User: Which surface of the target does this minibinder cover? The target is an ACT domain-containing protein from Candidatus Methanomassiliicoccus intestinalis, possibly just one domain.

Target: MSCLIDQISVFVENRPGKLASISEVMEAQKVNFLAFSLAEADGFGLLRAVVSDPHAIATVMRDLGYAVIVNKVIAVKVKHQPGGLKGIAIKLGEAQINVDYGYAYTKNDSAVLILRVDDAEKAVDVLKEAGFNLLDEEDLKD

Starting binder: SLVVVSLAFDYRGNISVDTEYVFDDGEERELTLEEQIWATDMAIGLFELWLLNPKAQGEASPEAIESVKKRLEEYKKRYEELVAQQ

A model of the two together, with the target as the first chain:
Amino acid sequence: MSCLIDQISVFVENRPGKLASISEVMEAQKVNFLAFSLAEADGFGLLRAVVSDPHAIATVMRDLGYAVIVNKVIAVKVKHQPGGLKGIAIKLGEAQINVDYGYAYTKNDSAVLILRVDDAEKAVDVLKEAGFNLLDEEDLKD
Amino acid sequence: SLVVVSLAFDYRGNISVDTEYVFDDGEERELTLEEQIWATDMAIGLFELWLLNPKAQGEASPEAIESVKKRLEEYKKRYEELVAQQ
Repeated sequence: MSCLIDQISVFVENRPGKLASISEVMEAQKVNFLAFSLAEADGFGLLRAVVSDPHAIATVMRDLGYAVIVNKVIAVKVKHQPGGLKGIAIKLGEAQINVDYGYAYTKNDSAVLILRVDDAEKAVDVLKEAGFNLLDEEDLKD
Repeated sequence: SLVVVSLAFDYRGNISVDTEYVFDDGEERELTLEEQIWATDMAIGLFELWLLNPKAQGEASPEAIESVKKRLEEYKKRYEELVAQQ
């Protein structure tokens, strides 16, 4: 399914300045963050990021000594208007789709919801049937 | 510029919502009113996604579920207050 997006997850020490260090590495590799989120996991921070070249960046980060995984997520374009996520929440709940985590970002005139779910193909089908706009990797680069 | 809203969930039912930051040529700044409105709406949506999550309902304590419901209502109130400032 072309609507599944590669997201990197990087394990970081949960200390001040570590996000800035990763950002500097990614800038040196000419990588743009499209979206990111920080979370805590068992004494470490976990940076989740959608980036312009996830597999190349994962290789670079691993060579620098970071623990990195790549996961499939879905991306849903939402309107810059009230309640843009409400319909999505309702449809996923009705379909009994478990959301492991989510984050959303706004960029000028666009908003995107990133979701990690237990059944990504079902989630894509449910949301497309309901009329939501699922983005692929090419859409995110625009 | 980039505004990120995220939800962290643990299996004991502790939940955080973070409105992280906006990069504008590498400089942090405060959110505009419009950005605050969008971030609040996004947080509302993420709380609703969590409340409808079947595994959260099965694994989170009743106290955690009620706390999220209370936070959701507080965010809805904040949303209306922010919109009134436009």

Expert: It covers an exposed strand edge and the hydrophobic patch beside it. The binder's first strand pairs with the backbone of target Gly102, Ala104 and Thr106, while its first helix lies over target Leu85, Ala89 and Val99. All structures and binding outcomes here are predicted, not measured. Swaps are made in the template, the best binder so far.

User: Consider valine 5 to tryptophan, aspartate 41 to alanine and proline 54 to histidine. Val5 pairs with target Ala104, while Asp41 and Pro54 graze target loops. Does this raise, lower or preserve binding?

Expert: It lowers predicted binding. No reliable pose emerges to show which swap is responsible.

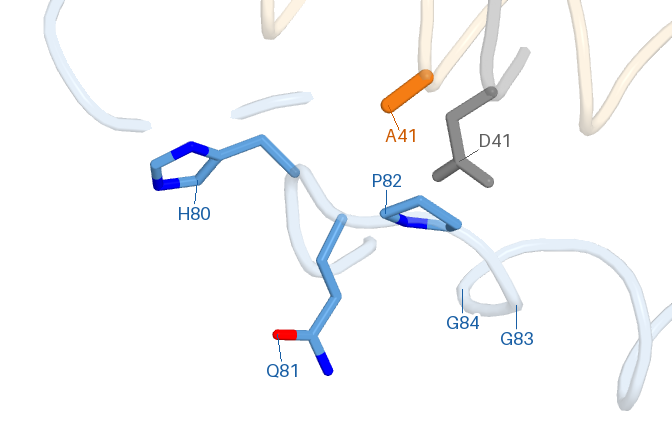
Aspartate 41 to alanine near target Gln81, Pro82 and Gly83, with the old side chain gray, the new orange and target residues blue. The close-ups each come from a single predicted structure, whose polar contacts are dashed; some don't hold up in repeat predictions, and the text doesn't count them.

User: Binder Tyr79 only brushes target Pro82. In the model, does tyrosine 79 to isoleucine tighten or loosen the complex?

Expert: It loosens the modelled complex, leaving the pose uncertain. So faint a contact hardly explains that; perhaps the ring supports the binder's fold.

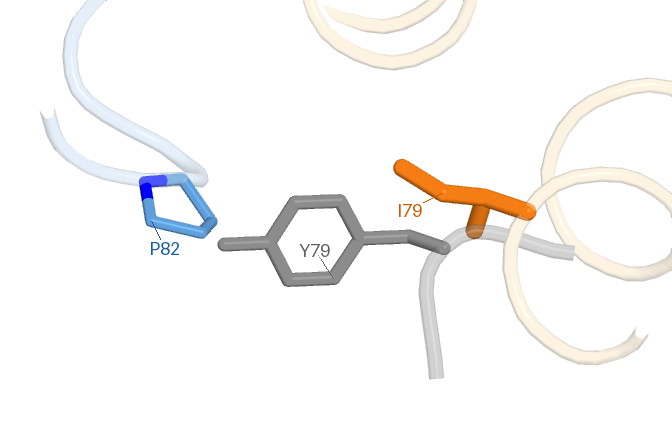
Tyrosine 79 to isoleucine near target Pro82.

User: Would binding be better or worse after leucine 7 to phenylalanine, tyrosine 21 to arginine and glycine 45 to leucine? The originals respectively pair with target Gly102, rest on Phe36 and graze Leu85.

Expert: Far worse, the prediction says, with no dependable pose. Added bulk may crowd the interface, though no swap is isolated.

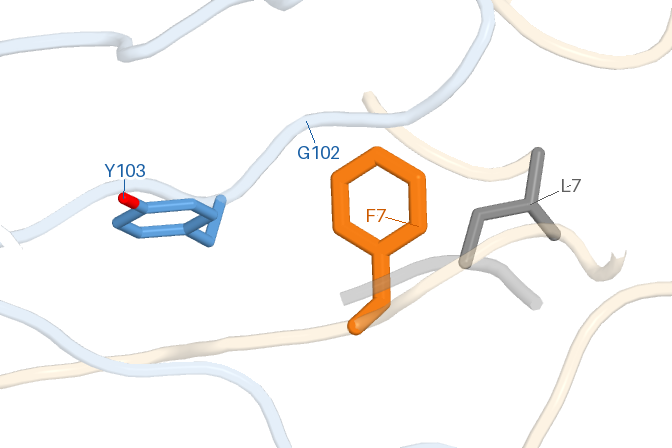
Leucine 7 to phenylalanine beside target Gly102 and Tyr103.

User: Consider leucine 2 to glutamine, glutamate 20 to glutamine, aspartate 41 to leucine and leucine 52 to alanine. Leu2 touches target Phe36 and Tyr105, Glu20 has no steady partner, Asp41 skims a target loop, and Leu52 meets target Ala89. Does binding rise, fall or hold?

Expert: Predicted binding falls sharply, and placement becomes unreliable. Losing two hydrophobic contacts may contribute.

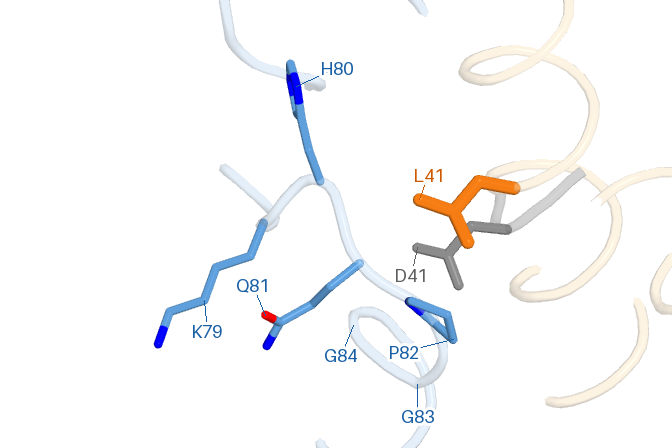
Aspartate 41 to leucine near target Gln81, Pro82 and Gly83.

User: Do valine 3 to glutamine, tryptophan 38 to histidine, leucine 52 to valine and proline 54 to leucine tighten or loosen the complex? Val3 pairs with target Thr106, and Trp38 lies against target Thr106 and His80, hydrogen-bonding to the latter.

Expert: They greatly loosen the modelled complex, which has no clear pose. Histidine covers less surface than tryptophan, one possible cause among several.

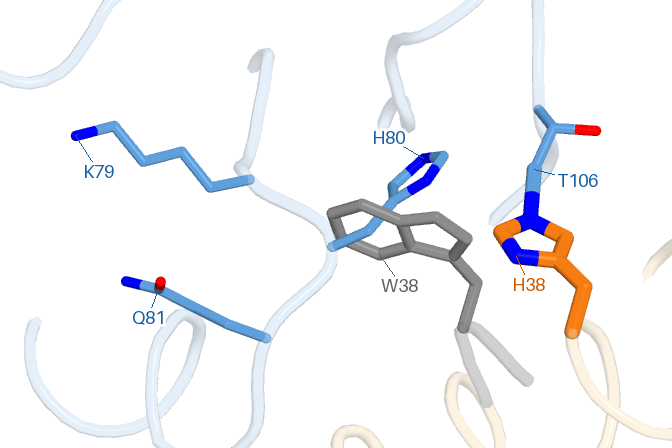
Tryptophan 38 to histidine near target His80 and Thr106.

User: Would binding be better or worse after tyrosine 21 to arginine, proline 54 to leucine and tyrosine 79 to tryptophan? Tyr21 rests on target Phe36; the others make only glancing contact.

Expert: Much worse, by prediction, without a trustworthy pose. Arginine may replace an aromatic partner poorly, but both variants carrying it include other swaps.

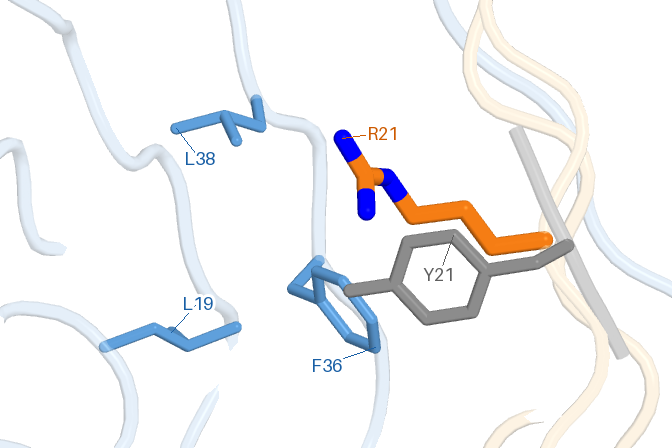
Tyrosine 21 to arginine near target Phe36 and Leu38.

User: Consider lysine 55 to glutamate, where the lysine leans on target Asn98. Does it raise, lower or preserve binding?

Expert: It lowers predicted binding greatly, and the pose is unresolved. The new negative charge might be repelled by nearby target Asp118.

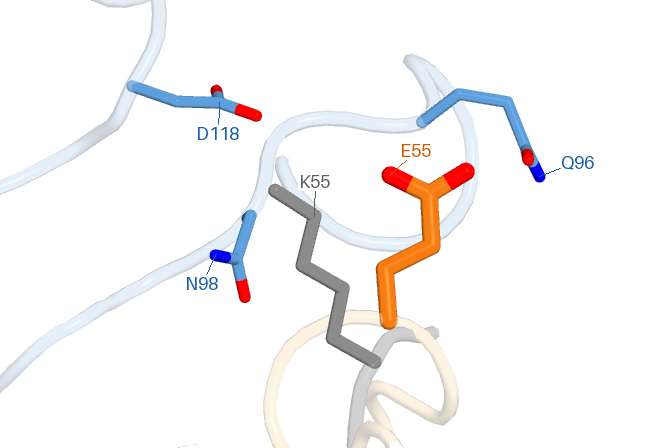
Lysine 55 to glutamate near target Gln96, Asn98 and Asp118.

User: Binder Asn53 hydrogen-bonds to the backbone of target Val99. Does asparagine 53 to tyrosine tighten or loosen the complex?

Expert: It loosens the modelled complex severely, with no convincing placement. A large ring probably cannot reproduce a short polar side chain's bond.

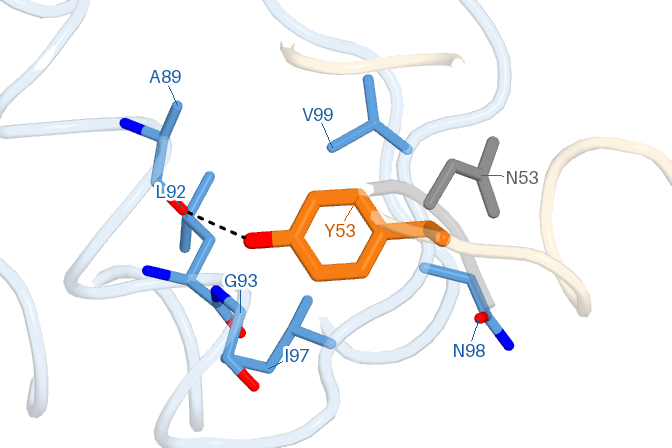
Asparagine 53 to tyrosine near target Ile97, Asn98 and Val99.

User: Would binding be better or worse after valine 5 to alanine, phenylalanine 23 to asparagine and leucine 49 to tyrosine? Val5 pairs with target Ala104, Phe23 touches target Phe36, and Leu49 meets target Ala89 and Val99.

Expert: It is predicted to be far worse, with no settled pose. Tyrosine may be too bulky there, while the other swaps remove hydrophobic surface.

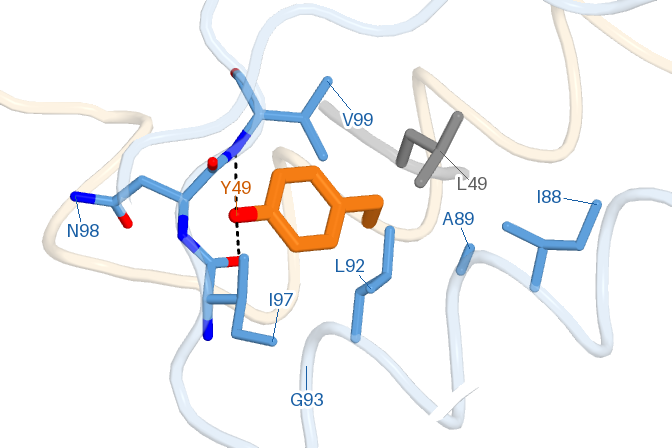
Leucine 49 to tyrosine near target Ala89 and Val99.

User: Consider leucine 49 to methionine alone, at that same contact with target Ala89 and Val99. Does binding rise, fall or hold?

Expert: Predicted binding rises, and this variant becomes the template. Met49 keeps both partners and adds target Ile88 and Leu115, probably because its flexible, unbranched chain reaches deeper. Binder Leu52 gains target Ile90, though binder Trp38 loses its hydrogen bond to target His80.

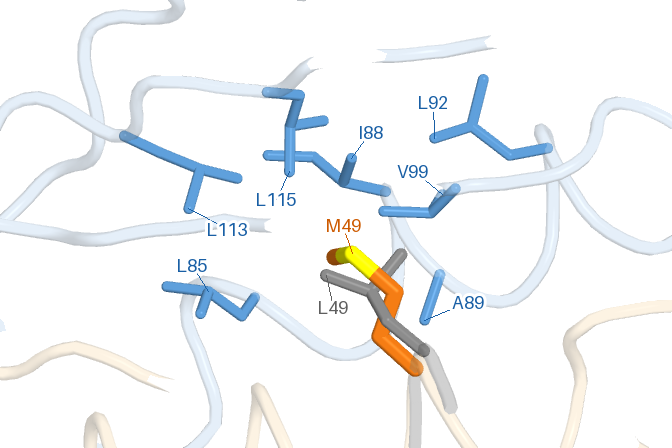
Leucine 49 to methionine among target Ile88, Ala89, Val99 and Leu115.

User: Binder Leu46 sits on target Leu85 and Gly102. Does leucine 46 to phenylalanine tighten or loosen the complex?

Expert: It tightens the modelled complex and is carried forward. Phe46 retains those contacts and adds target Tyr103, Ala104 and Leu113. Glycine's lack of a side chain likely leaves a hollow that the ring fills better.

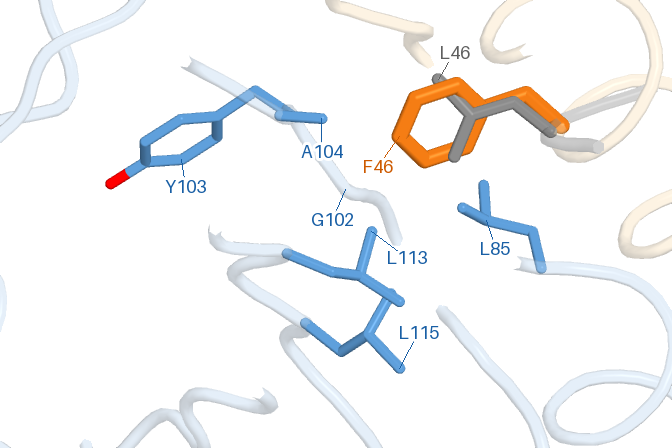
Leucine 46 to phenylalanine among target Leu85, Gly102, Ala104 and Leu113.

User: Binder Glu48 lies against target Lys86. Would binding be better or worse after glutamate 48 to leucine?

Expert: Far worse in the prediction. Leucine still touches the lysine, but binder Pro54 loses target Ile97 and Asn98. Removing a negative charge beside a positive one plausibly matters.

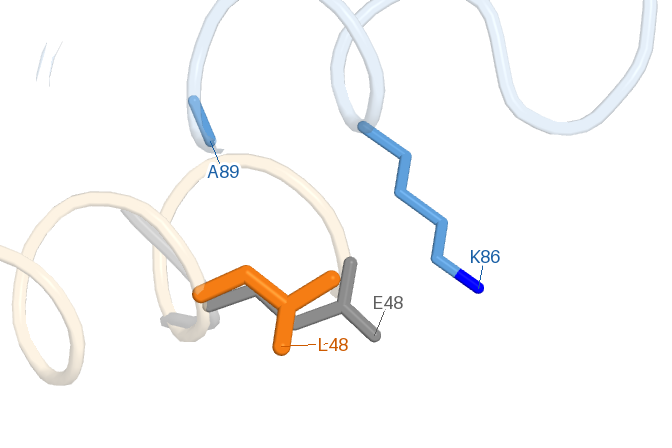
Glutamate 48 to leucine near target Lys86 and Ala89.

User: Consider leucine 2 to glutamate, serine 6 to alanine, tyrosine 11 to glutamate and methionine 49 to arginine. Leu2 and Met49 cover hydrophobic target patches, Ser6 hydrogen-bonds to target Ser37, and Tyr11 lacks a steady partner. Is binding raised, lowered or preserved?

Expert: Predicted binding is greatly lowered, with no credible pose. Burying arginine's charge is a likely cost, though it is not tested separately.

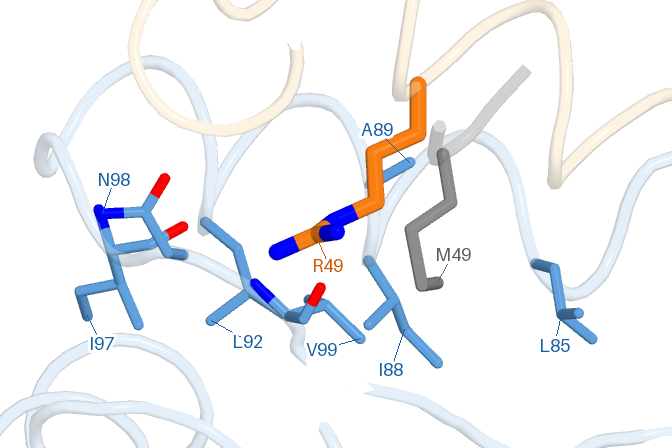
Methionine 49 to arginine, laid onto the template's pose, near target Leu85, Ala89 and Val99.

User: Do serine 1 to aspartate, valine 4 to proline, phenylalanine 9 to methionine and glutamate 20 to aspartate tighten or loosen the complex? Ser1 grazes target Thr106, Val4 touches target Ser37 and Tyr105, Phe9 spans target Val99 to Tyr101, and Glu20 touches nothing steadily.

Expert: They loosen the modelled complex. Pro4 hardly reaches the target, Met9 keeps only target Val99, and binder Val3 loses its backbone bond to target Thr106. Proline may distort the pairing strand.

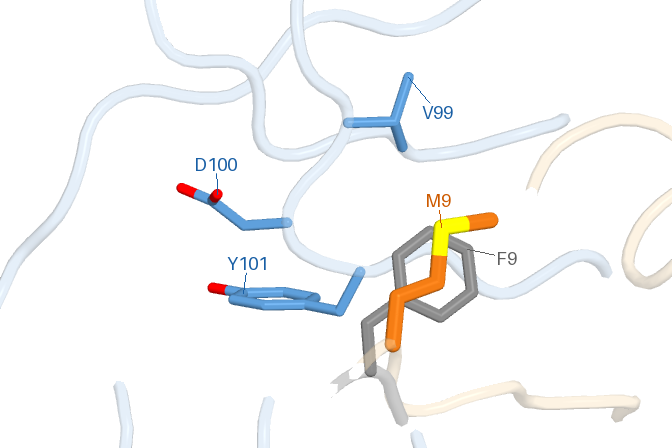
Phenylalanine 9 to methionine beside target Val99, Asp100 and Tyr101.

User: Binder Phe46 fills the pocket around target Leu85 and Leu113. Would binding be better or worse after phenylalanine 46 to glutamate?

Expert: Much worse, as computed, and no firm pose remains. A carboxylate would presumably shed water there without finding a compensating charge.

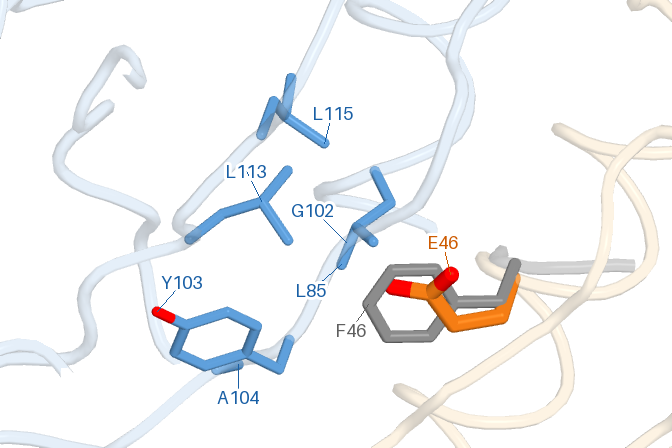
Phenylalanine 46 to glutamate among target Leu85, Gly102 and Leu113.

User: Consider leucine 2 to methionine, glutamate 20 to glutamine, asparagine 53 to aspartate and glycine 58 to lysine. Leu2 touches target Phe36 and Tyr105, Asn53 engages target Asn98 and Val99, and the others lack steady contacts. Does binding rise, fall or hold?

Expert: Predicted binding rises, so all four enter the template. Met2 touches target Ala35 and Tyr105, Gln20 brushes target Leu38, Asp53 preserves asparagine's contacts, and Lys58 stays free. Binder Pro54 trades target Asn98 for Gly93, and binder Tyr79 leaves target Pro82. These shifts do not clearly explain the gain.

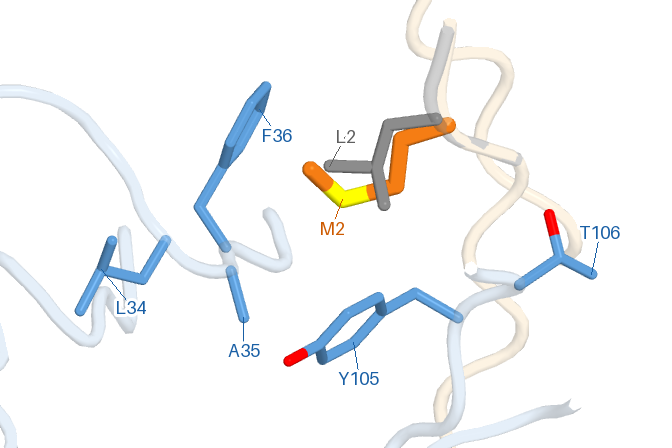
Leucine 2 to methionine near target Ala35, Phe36 and Tyr105.

User: Do valine 5 to alanine, aspartate 41 to glutamate and glutamate 48 to asparagine tighten or loosen the complex? Val5 pairs with target Ala104, Asp41 now hydrogen-bonds to target Gly83's backbone, and Glu48 skims target Lys86.

Expert: They greatly loosen the modelled complex. Ala5 and Asn48 keep those contacts, but Glu41 bonds to target Gln81's backbone instead. Binder Met49 gains target Leu85, while binder Pro54 loses target Ile97. The shifted bond, the lost charge at 48 or alanine's weaker strand preference could each contribute.

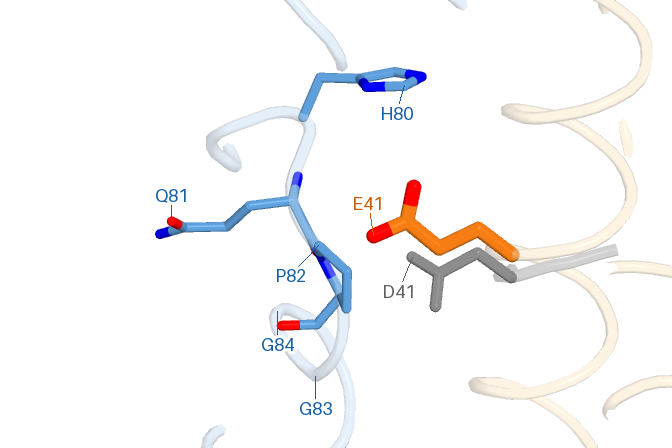
Aspartate 41 to glutamate near target Gln81, Pro82 and Gly83.

User: Would binding be better or worse after valine 4 to isoleucine, alanine 8 to aspartate and phenylalanine 9 to isoleucine? Val4 touches target Ser37, Ala8 grazes target Tyr101, and Phe9 meets target Val99 and Asp100.

Expert: Better, by prediction, and all three are kept. Ile4 rests on target Phe36, and Asp8 forms a salt bridge with target Arg48. Together these may outweigh Ile9's fainter contacts and binder Ser6's lost hydrogen bond to target Ser37.

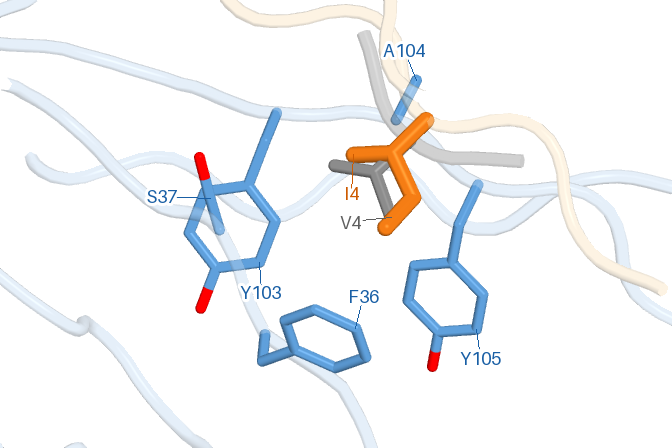
Valine 4 to isoleucine near target Phe36, Ser37 and Tyr105.

User: Which design is best overall, and what does this target want?

Expert: That last variant is best, with far better predicted binding than the start.

Final binder: SMVIVSLDIDYRGNISVDTQYVFDDGEERELTLEEQIWATDMAIGFFEMWLLDPKAQKEASPEAIESVKKRLEEYKKRYEELVAQQ

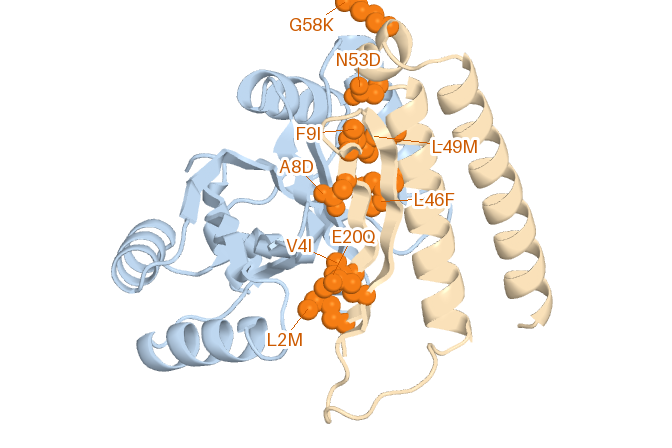
The final complex, with the target pale blue, the binder pale orange and side chains changed from the start as orange spheres.

The predictions favor a regular strand pairing binder Val3, Val5 and Leu7 with target Thr106, Ala104 and Gly102. Beside it, they favor large hydrophobic side chains, especially an aromatic ring at binder 46 and flexible methionine at 49, the only gains shown by single swaps. Binder Trp38, Met42 and Leu52 extend that cover.

At the rim, they favor a short polar side chain at binder 53, lysine at 55 and an acid at 48 facing target Lys86. Grouped swaps suggest, less firmly, hydrophobic residues at binder 2 and 4 near target Phe36, and aspartates at binder 8 and 41 for target Arg48 and Gly83. They argue against charge in the hydrophobic pocket, a bulky ring at 53, isoleucine in place of binder Tyr79 and, probably, proline in the pairing strand.